Researcher: The target is FanG from Escherichia coli. The site mixes hydrophobic side chains with backbone groups that need hydrogen-bond partners. How can a minibinder cover the first while satisfying the second?

Target sequence: QGATKSVQVPIRTEVKIPTCQLEIDSSIDFSFVKIEDIISSRATSKEANLNFRCDAHVDNVRIMFVPGSNRTSSDKRVMHSGTTGLGYSLQWSRASSGYSDIGFNTQYQWSDSDAYQNLLSGKLRLKPVSFPGESLSKEGKVSSTINIEVTYD

Starting binder, 68 residues: MEFELIFSDPENIEILDVEEEKYSEDGDYYLVRIKYRSKKNGNIYYLEIYIFKDGRHIFKERIVLPLI

The predicted pose of the binder on its target:
Amino acid sequence: QGATKSVQVPIRTEVKIPTCQLEIDSSIDFSFVKIEDIISSRATSKEANLNFRCDAHVDNVRIMFVPGSNRTSSDKRVMHSGTTGLGYSLQWSRASSGYSDIGFNTQYQWSDSDAYQNLLSGKLRLKPVSFPGESLSKEGKVSSTINIEVTYD
Amino acid sequence: MEFELIFSDPENIEILDVEEEKYSEDGDYYLVRIKYRSKKNGNIYYLEIYIFKDGRHIFKERIVLPLI
Repeated sequence: QGATKSVQVPIRTEVKIPTCQLEIDSSIDFSFVKIEDIISSRATSKEANLNFRCDAHVDNVRIMFVPGSNRTSSDKRVMHSGTTGLGYSLQWSRASSGYSDIGFNTQYQWSDSDAYQNLLSGKLRLKPVSFPGESLSKEGKVSSTINIEVTYD
Repeated sequence: MEFELIFSDPENIEILDVEEEKYSEDGDYYLVRIKYRSKKNGNIYYLEIYIFKDGRHIFKERIVLPLI
């Protein structure tokens, strides 16, 4: 057994937390939508602006749209509103691109570059639709939510 | 605790709550949950930080969009 001298340097791991501003319009108000328009897939879509900016370097910005109801159609294209027969479909447009259909509970890349000093912008387009496998016949107030989760490194 | 958490802009945030837990039975990572208010826009944010044994970390931030 040989004598060995070692120098222990106390190392404290720092985790720097960027301050990121994820901002969206406060709500989407569909006001009044006729049931026959929903069933015929002719209901008017409504838009919301979505922006993300960080004050420090971040990588690999990803986004996922999670229904407050925790329910979707089998293809994940329609979220359940919480009201029998009524759902919503979602399209998403990144800054300079057109709209594409999105799946709920599915993660998408928002940028390959970091958001530091750049604004990641986009628009959501939501449309009331029939929820597959359910009949929509009751009128009334509907209140639903979408959780928007942004993950970054 | 082997970590120091440092906000990049501490003067413009108000920490409302911090919860920490060692996640999983094998201790593969720590999860820190922070509820804070931005002084710049008044919004409340729910931030999760996953800190792995190899030093990697992942941030997750959530906001809610009401449909009415």

Modeller: The starting design runs its N-terminal loop and fourth strand along the target's backbone. All structures and binding effects here are computed, not measured. Each variant is compared with the parent, the best design so far, and replaces it only if predicted binding improves.

Researcher: What does S8Y/D9Y do? In the binder's loop, S8 hydrogen-bonds to target I17, T19 and D55, while D9 sits near that like-charged D55.

Modeller: It is predicted to weaken binding. Y8 rests against target E14 and K16, and Y9 against I17. Losing serine's hydrogen bonds may outweigh any relief of repulsion.

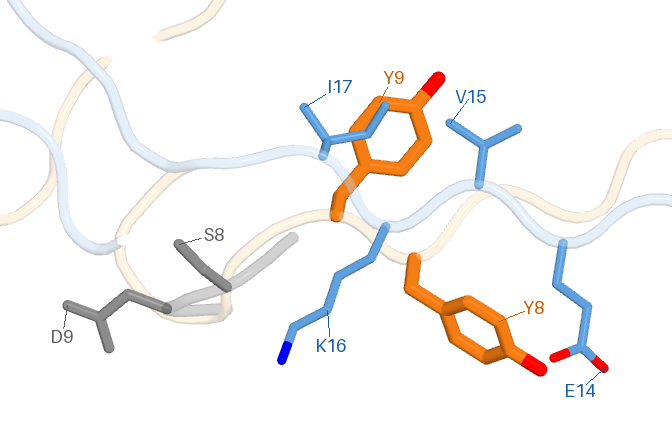
S8Y/D9Y near target E14 to I17, with the old binder overlaid on the new pose, old side chains gray, new ones orange and target residues blue. Throughout, dashed lines are the polar contacts of just the one model drawn; the discussion ignores those that don't recur across predictions.

Researcher: And E2H/I49F? Loop residue E2 grazes target T13, and I49, in strand three, contacts target I17.

Modeller: Predicted affinity holds steady. H2 pairs with the backbone of target T13, while F49 meets target V15 and binder I51 loses it, suggesting an even trade.

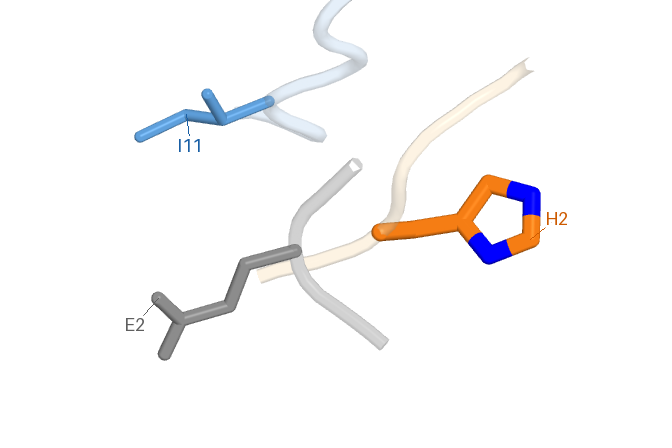
E2H beside target I11.

Researcher: What about L5K/I51Y? Loop residue L5 touches target V15 and I17, and I51, in strand three, also touches V15.

Modeller: Predicted affinity rises, making this the parent. K5 hydrogen-bonds through its backbone to target K16, and Y51 reaches target V9 and I11. Covering that hydrophobic pair may help, but neither substitution is tested alone.

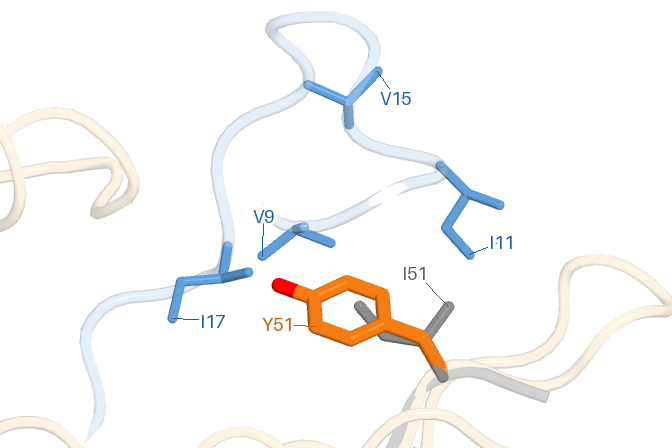
I51Y with target V9, I11, V15 and I17.

Researcher: K5L/E48D/Y51I/I68N reverses both of those. E48, in strand three, has no stable contact, and terminal I68 touches target S27 and D29 while pairing with I28 and F30.

Modeller: Predicted binding is weaker. L5 and I51 return to target V15, D48 stays unengaged, and N68 keeps the pairing and hydrogen-bonds to target D29. The reversals or the lost terminal packing could be responsible.

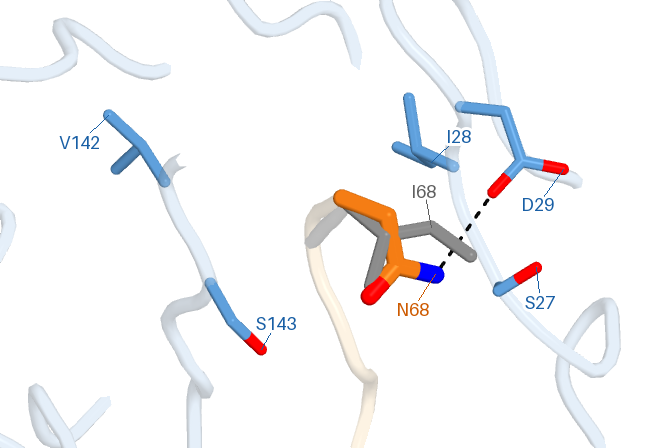
I68N with target S27, I28 and D29.

Researcher: How does D28E/P66K fare? Binder loop residue D28 has no lasting contact. P66, in strand four, touches target S27 and pairs with I28.

Modeller: Predicted binding is essentially unchanged. E28 remains unengaged. K66 has the backbone NH that proline lacks and adds a bond to target S26, without evident net benefit.

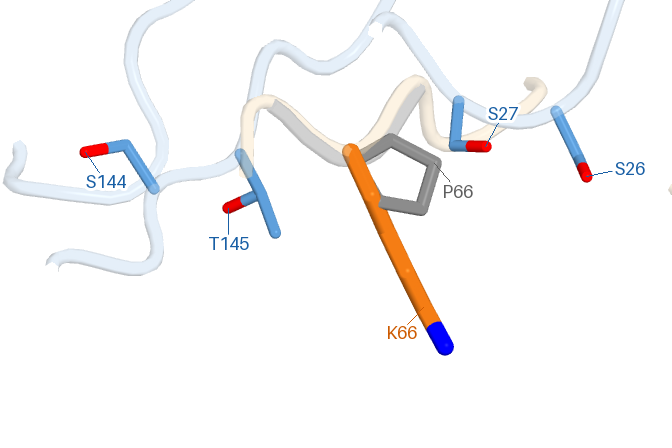
P66K with target S26, S27, S144 and T145.

Researcher: And N41H/N43Y/F59I? Loop residue N41 brushes target Q21 and E23, and strand-three N43 brushes L22 and I24. Strand-four F59 contacts target I17, P18, Y152 and D153.

Modeller: This is predicted to impair binding. H41 grazes target I24 and Y43 packs against it, but I59 keeps only I17 and Y152. Binder I6 and F7 also lose target I17, so removing the ring may loosen this cluster.

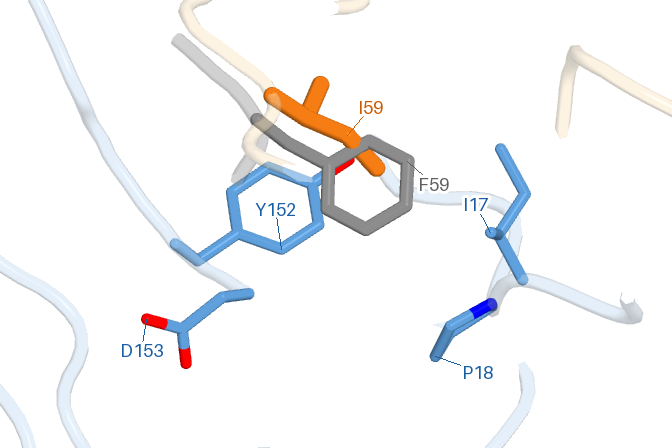
F59I among target I17, P18, Y152 and D153.

Researcher: What of Y51I/H57S/L65V/P66K? Y51 covers target V9 and I11. In strand four, H57 skims target D153, L65 contacts I24, S27, I28 and I148, and P66 lies against S27.

Modeller: Predicted affinity rises slightly, and all four carry forward. I51 covers target P10 and I11, S57 still skims D153, V65 trades S27 for S26 and I146, and K66 bonds to S26. The strand may fit more closely, though individual contributions are unresolved.

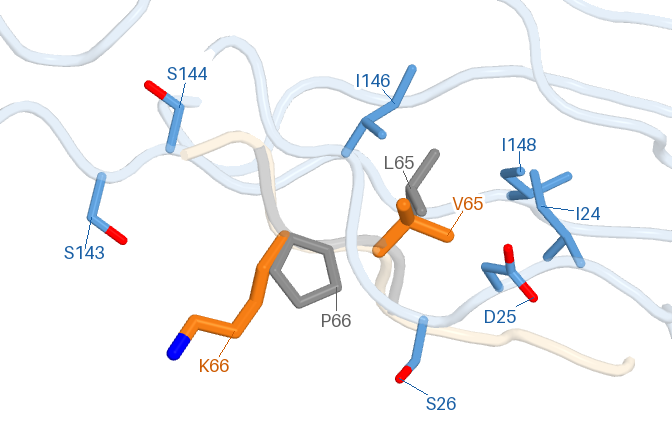
L65V/P66K with target I24, S26, I146 and I148.

Researcher: What happens with S8E/K60R? S8 still bonds to target I17, T19 and D55, while strand-four K60 only skirts target E149 to T151.

Modeller: Predicted binding is probably weaker. R60 hydrogen-bonds to target T151, but E8 loses the T19 bonds and brings negative charge near D55, a plausible penalty.

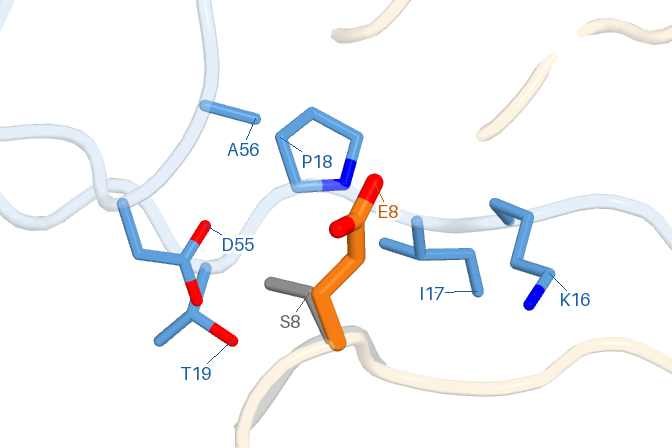
S8E with target K16, I17, T19 and D55.

Researcher: S8N/V18S changes that serine again, along with strand-one V18, which has no regular target partner.

Modeller: Predicted affinity is about the same. N8 retains bonds to target I17, T19 and D55, and S18 pairs with target G2. A small, neutral, polar residue seems tolerable at position 8.

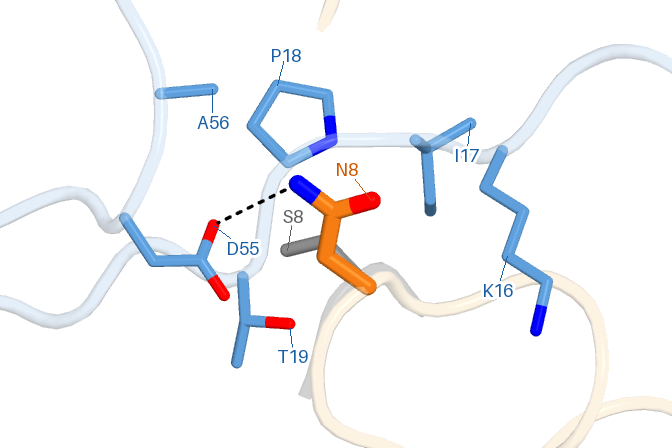
S8N with target K16, I17, T19 and D55.

Researcher: And N43V/I51M/K60Y/E61M? N43 bonds to target I24's backbone, I51 covers P10 and I11, and K60 skirts E149 to T151. Strand-four E61 bonds to the backbones of target L22 and V150.

Modeller: Predicted affinity falls sharply. The binder cannot be placed reliably, so new contacts cannot explain it. Removing two side chains that bond to the target's backbone is one possible cause.

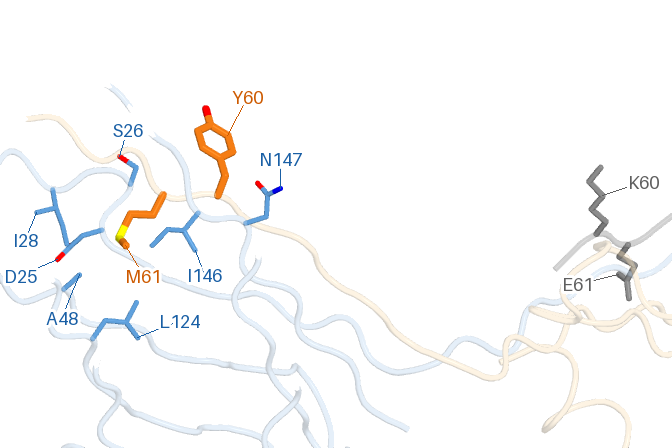
K60Y/E61M near target D25, S26, I28 and I146, with the old binder overlaid on the new pose.

Researcher: What about M1S/E20V? Neither terminal M1 nor strand-one E20 consistently touches the target.

Modeller: The pair is predicted to weaken binding. S1 stays free and V20 meets target V9, but binder I6 and S8 lose their backbone pairing with target I17. That disruption probably outweighs the added packing.

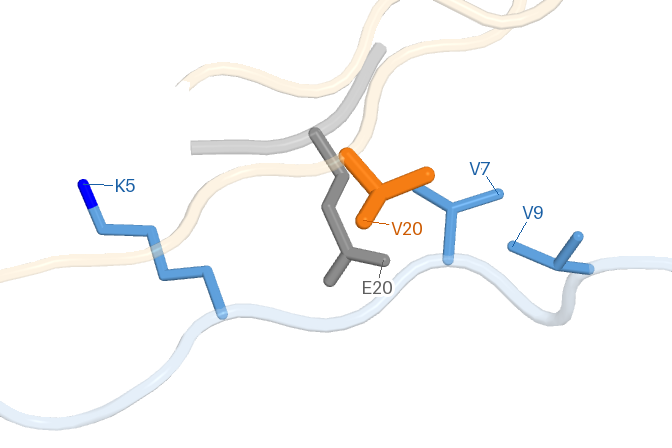
E20V with target K5, V7 and V9.

Researcher: And K22Y/N41T? Strand-one K22 has no persistent contact, and N41 brushes target Q21 and E23.

Modeller: Predicted binding hardly moves. Y22 lies against target Q8, and T41 is unengaged. Losses elsewhere, including binder N43's bond to target I24, may offset the gain.

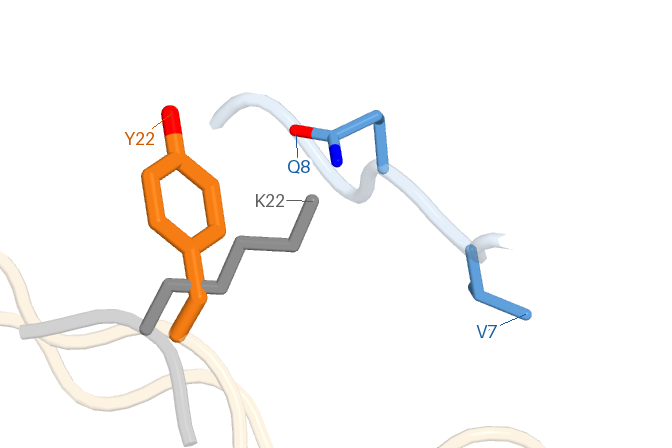
K22Y beside target V7 and Q8.

Researcher: How about E4K/Y23W/N41L? Loop residue E4 and strand-one Y23 lack stable contacts, while N41 still brushes target Q21 and E23.

Modeller: This variant is predicted to strengthen binding and becomes the parent. W23 rests on target P10 and L41 on Q21, while K4 stays free. Binder N12 also bonds to target Q21. Tryptophan against proline and leucine against glutamine's methylenes plausibly bury more surface, though the credit cannot be divided.

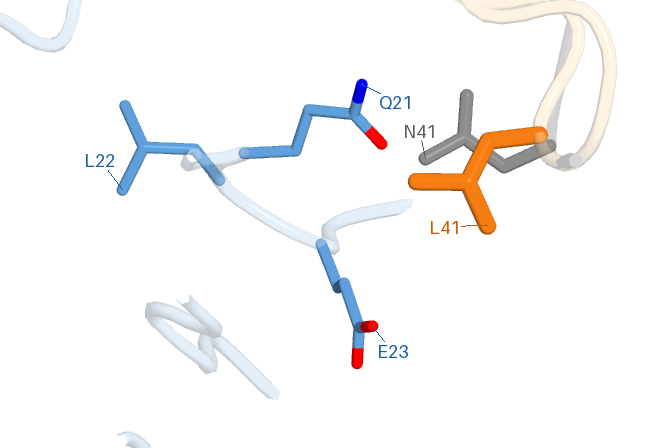
N41L with target Q21, L22 and E23.

Researcher: What does F3Y/K5L/I13L/V64I do? Loop residue F3 is unengaged, and K5 bonds to target K16. Strand-one I13 grazes target T19 and Q21, and strand-four V64 touches target T145.

Modeller: Predicted affinity stays roughly level. Y3 meets target T13 and V15, and L5 meets I17, while L13 and I64 keep their predecessors' contacts. Binder I6 loses packing, perhaps cancelling the gains.

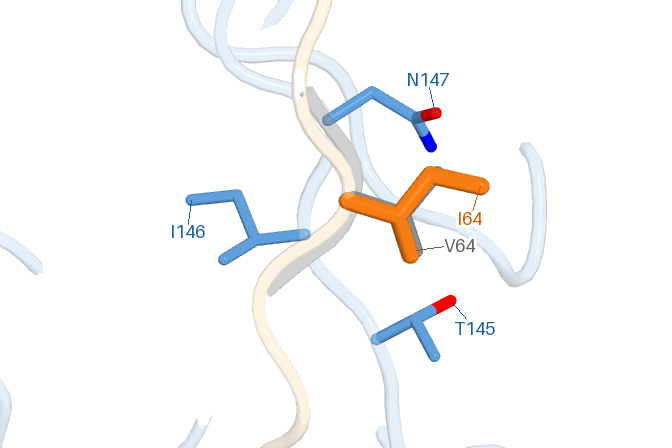
V64I with target T145, I146 and N147.

Researcher: And K5L/I6V/F7P/K66D? In the loop, K5 bonds to target K16, I6 contacts I11 and I17, and F7 contacts I17. K66 pairs with target S26 and I28.

Modeller: Predicted affinity falls. L5 moves to target V15, V6 packs against E14 and K16, and P7 scarcely reaches I17 and T19. D66 keeps the same contacts, so reduced cover of target I17 seems the likelier cause.

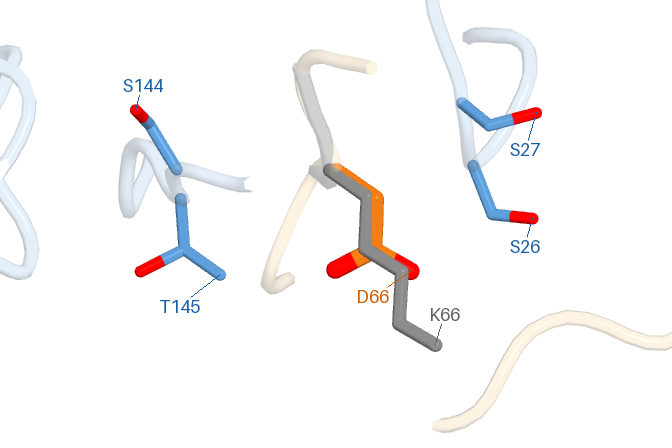
K66D with target S26, S27, S144 and T145.

Researcher: Which design comes out best?

Modeller: The one carrying E4K/L5K/Y23W/N41L/H57S/L65V/P66K, with position 51 back at isoleucine. Its predicted binding is far stronger than the starting design's, and its interface is modelled with confidence.

Final sequence: MEFKKIFSDPENIEILDVEEEKWSEDGDYYLVRIKYRSKKLGNIYYLEIYIFKDGRSIFKERIVVKLI

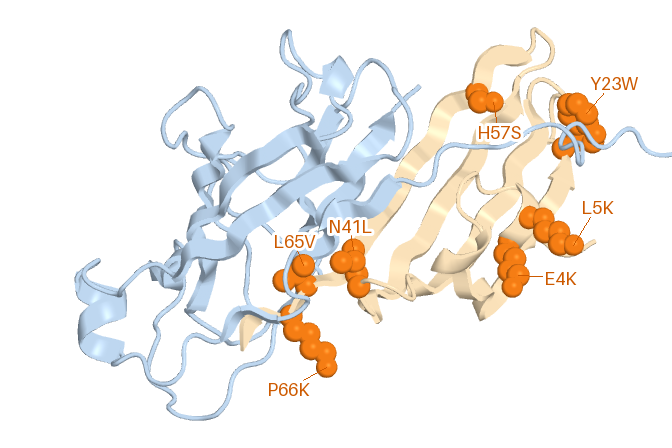
The final complex, with the target pale blue, the binder pale orange and side chains that differ from the start as orange spheres.

Researcher: So what does this target want from a binder?

Modeller: The predictions favor extended backbone pairing from binder positions 59 to 68, backed by hydrophobic side chains. Aromatic F59 sits against target I17 and Y152, while aliphatic I63, V65 and L67 cover target L22, I24, I28 and I146. Position 66 works largely through its backbone.

In the binder's loop, they favor hydrophobic I6 and F7 over target I17, and a small, neutral hydrogen-bonding residue at 8. Around the edges, the best design places W23 and I51 on target P10, L41 on target Q21, and polar N43 at target I24's backbone.

They disfavor bulky or acidic residues at 8, proline at 7, losing the ring at 59, and making 43 and 61 both nonpolar. Each warning comes from combined substitutions, so it remains an inference. Extra packing is not expected to pay when it disrupts the loop's pairing with target I17.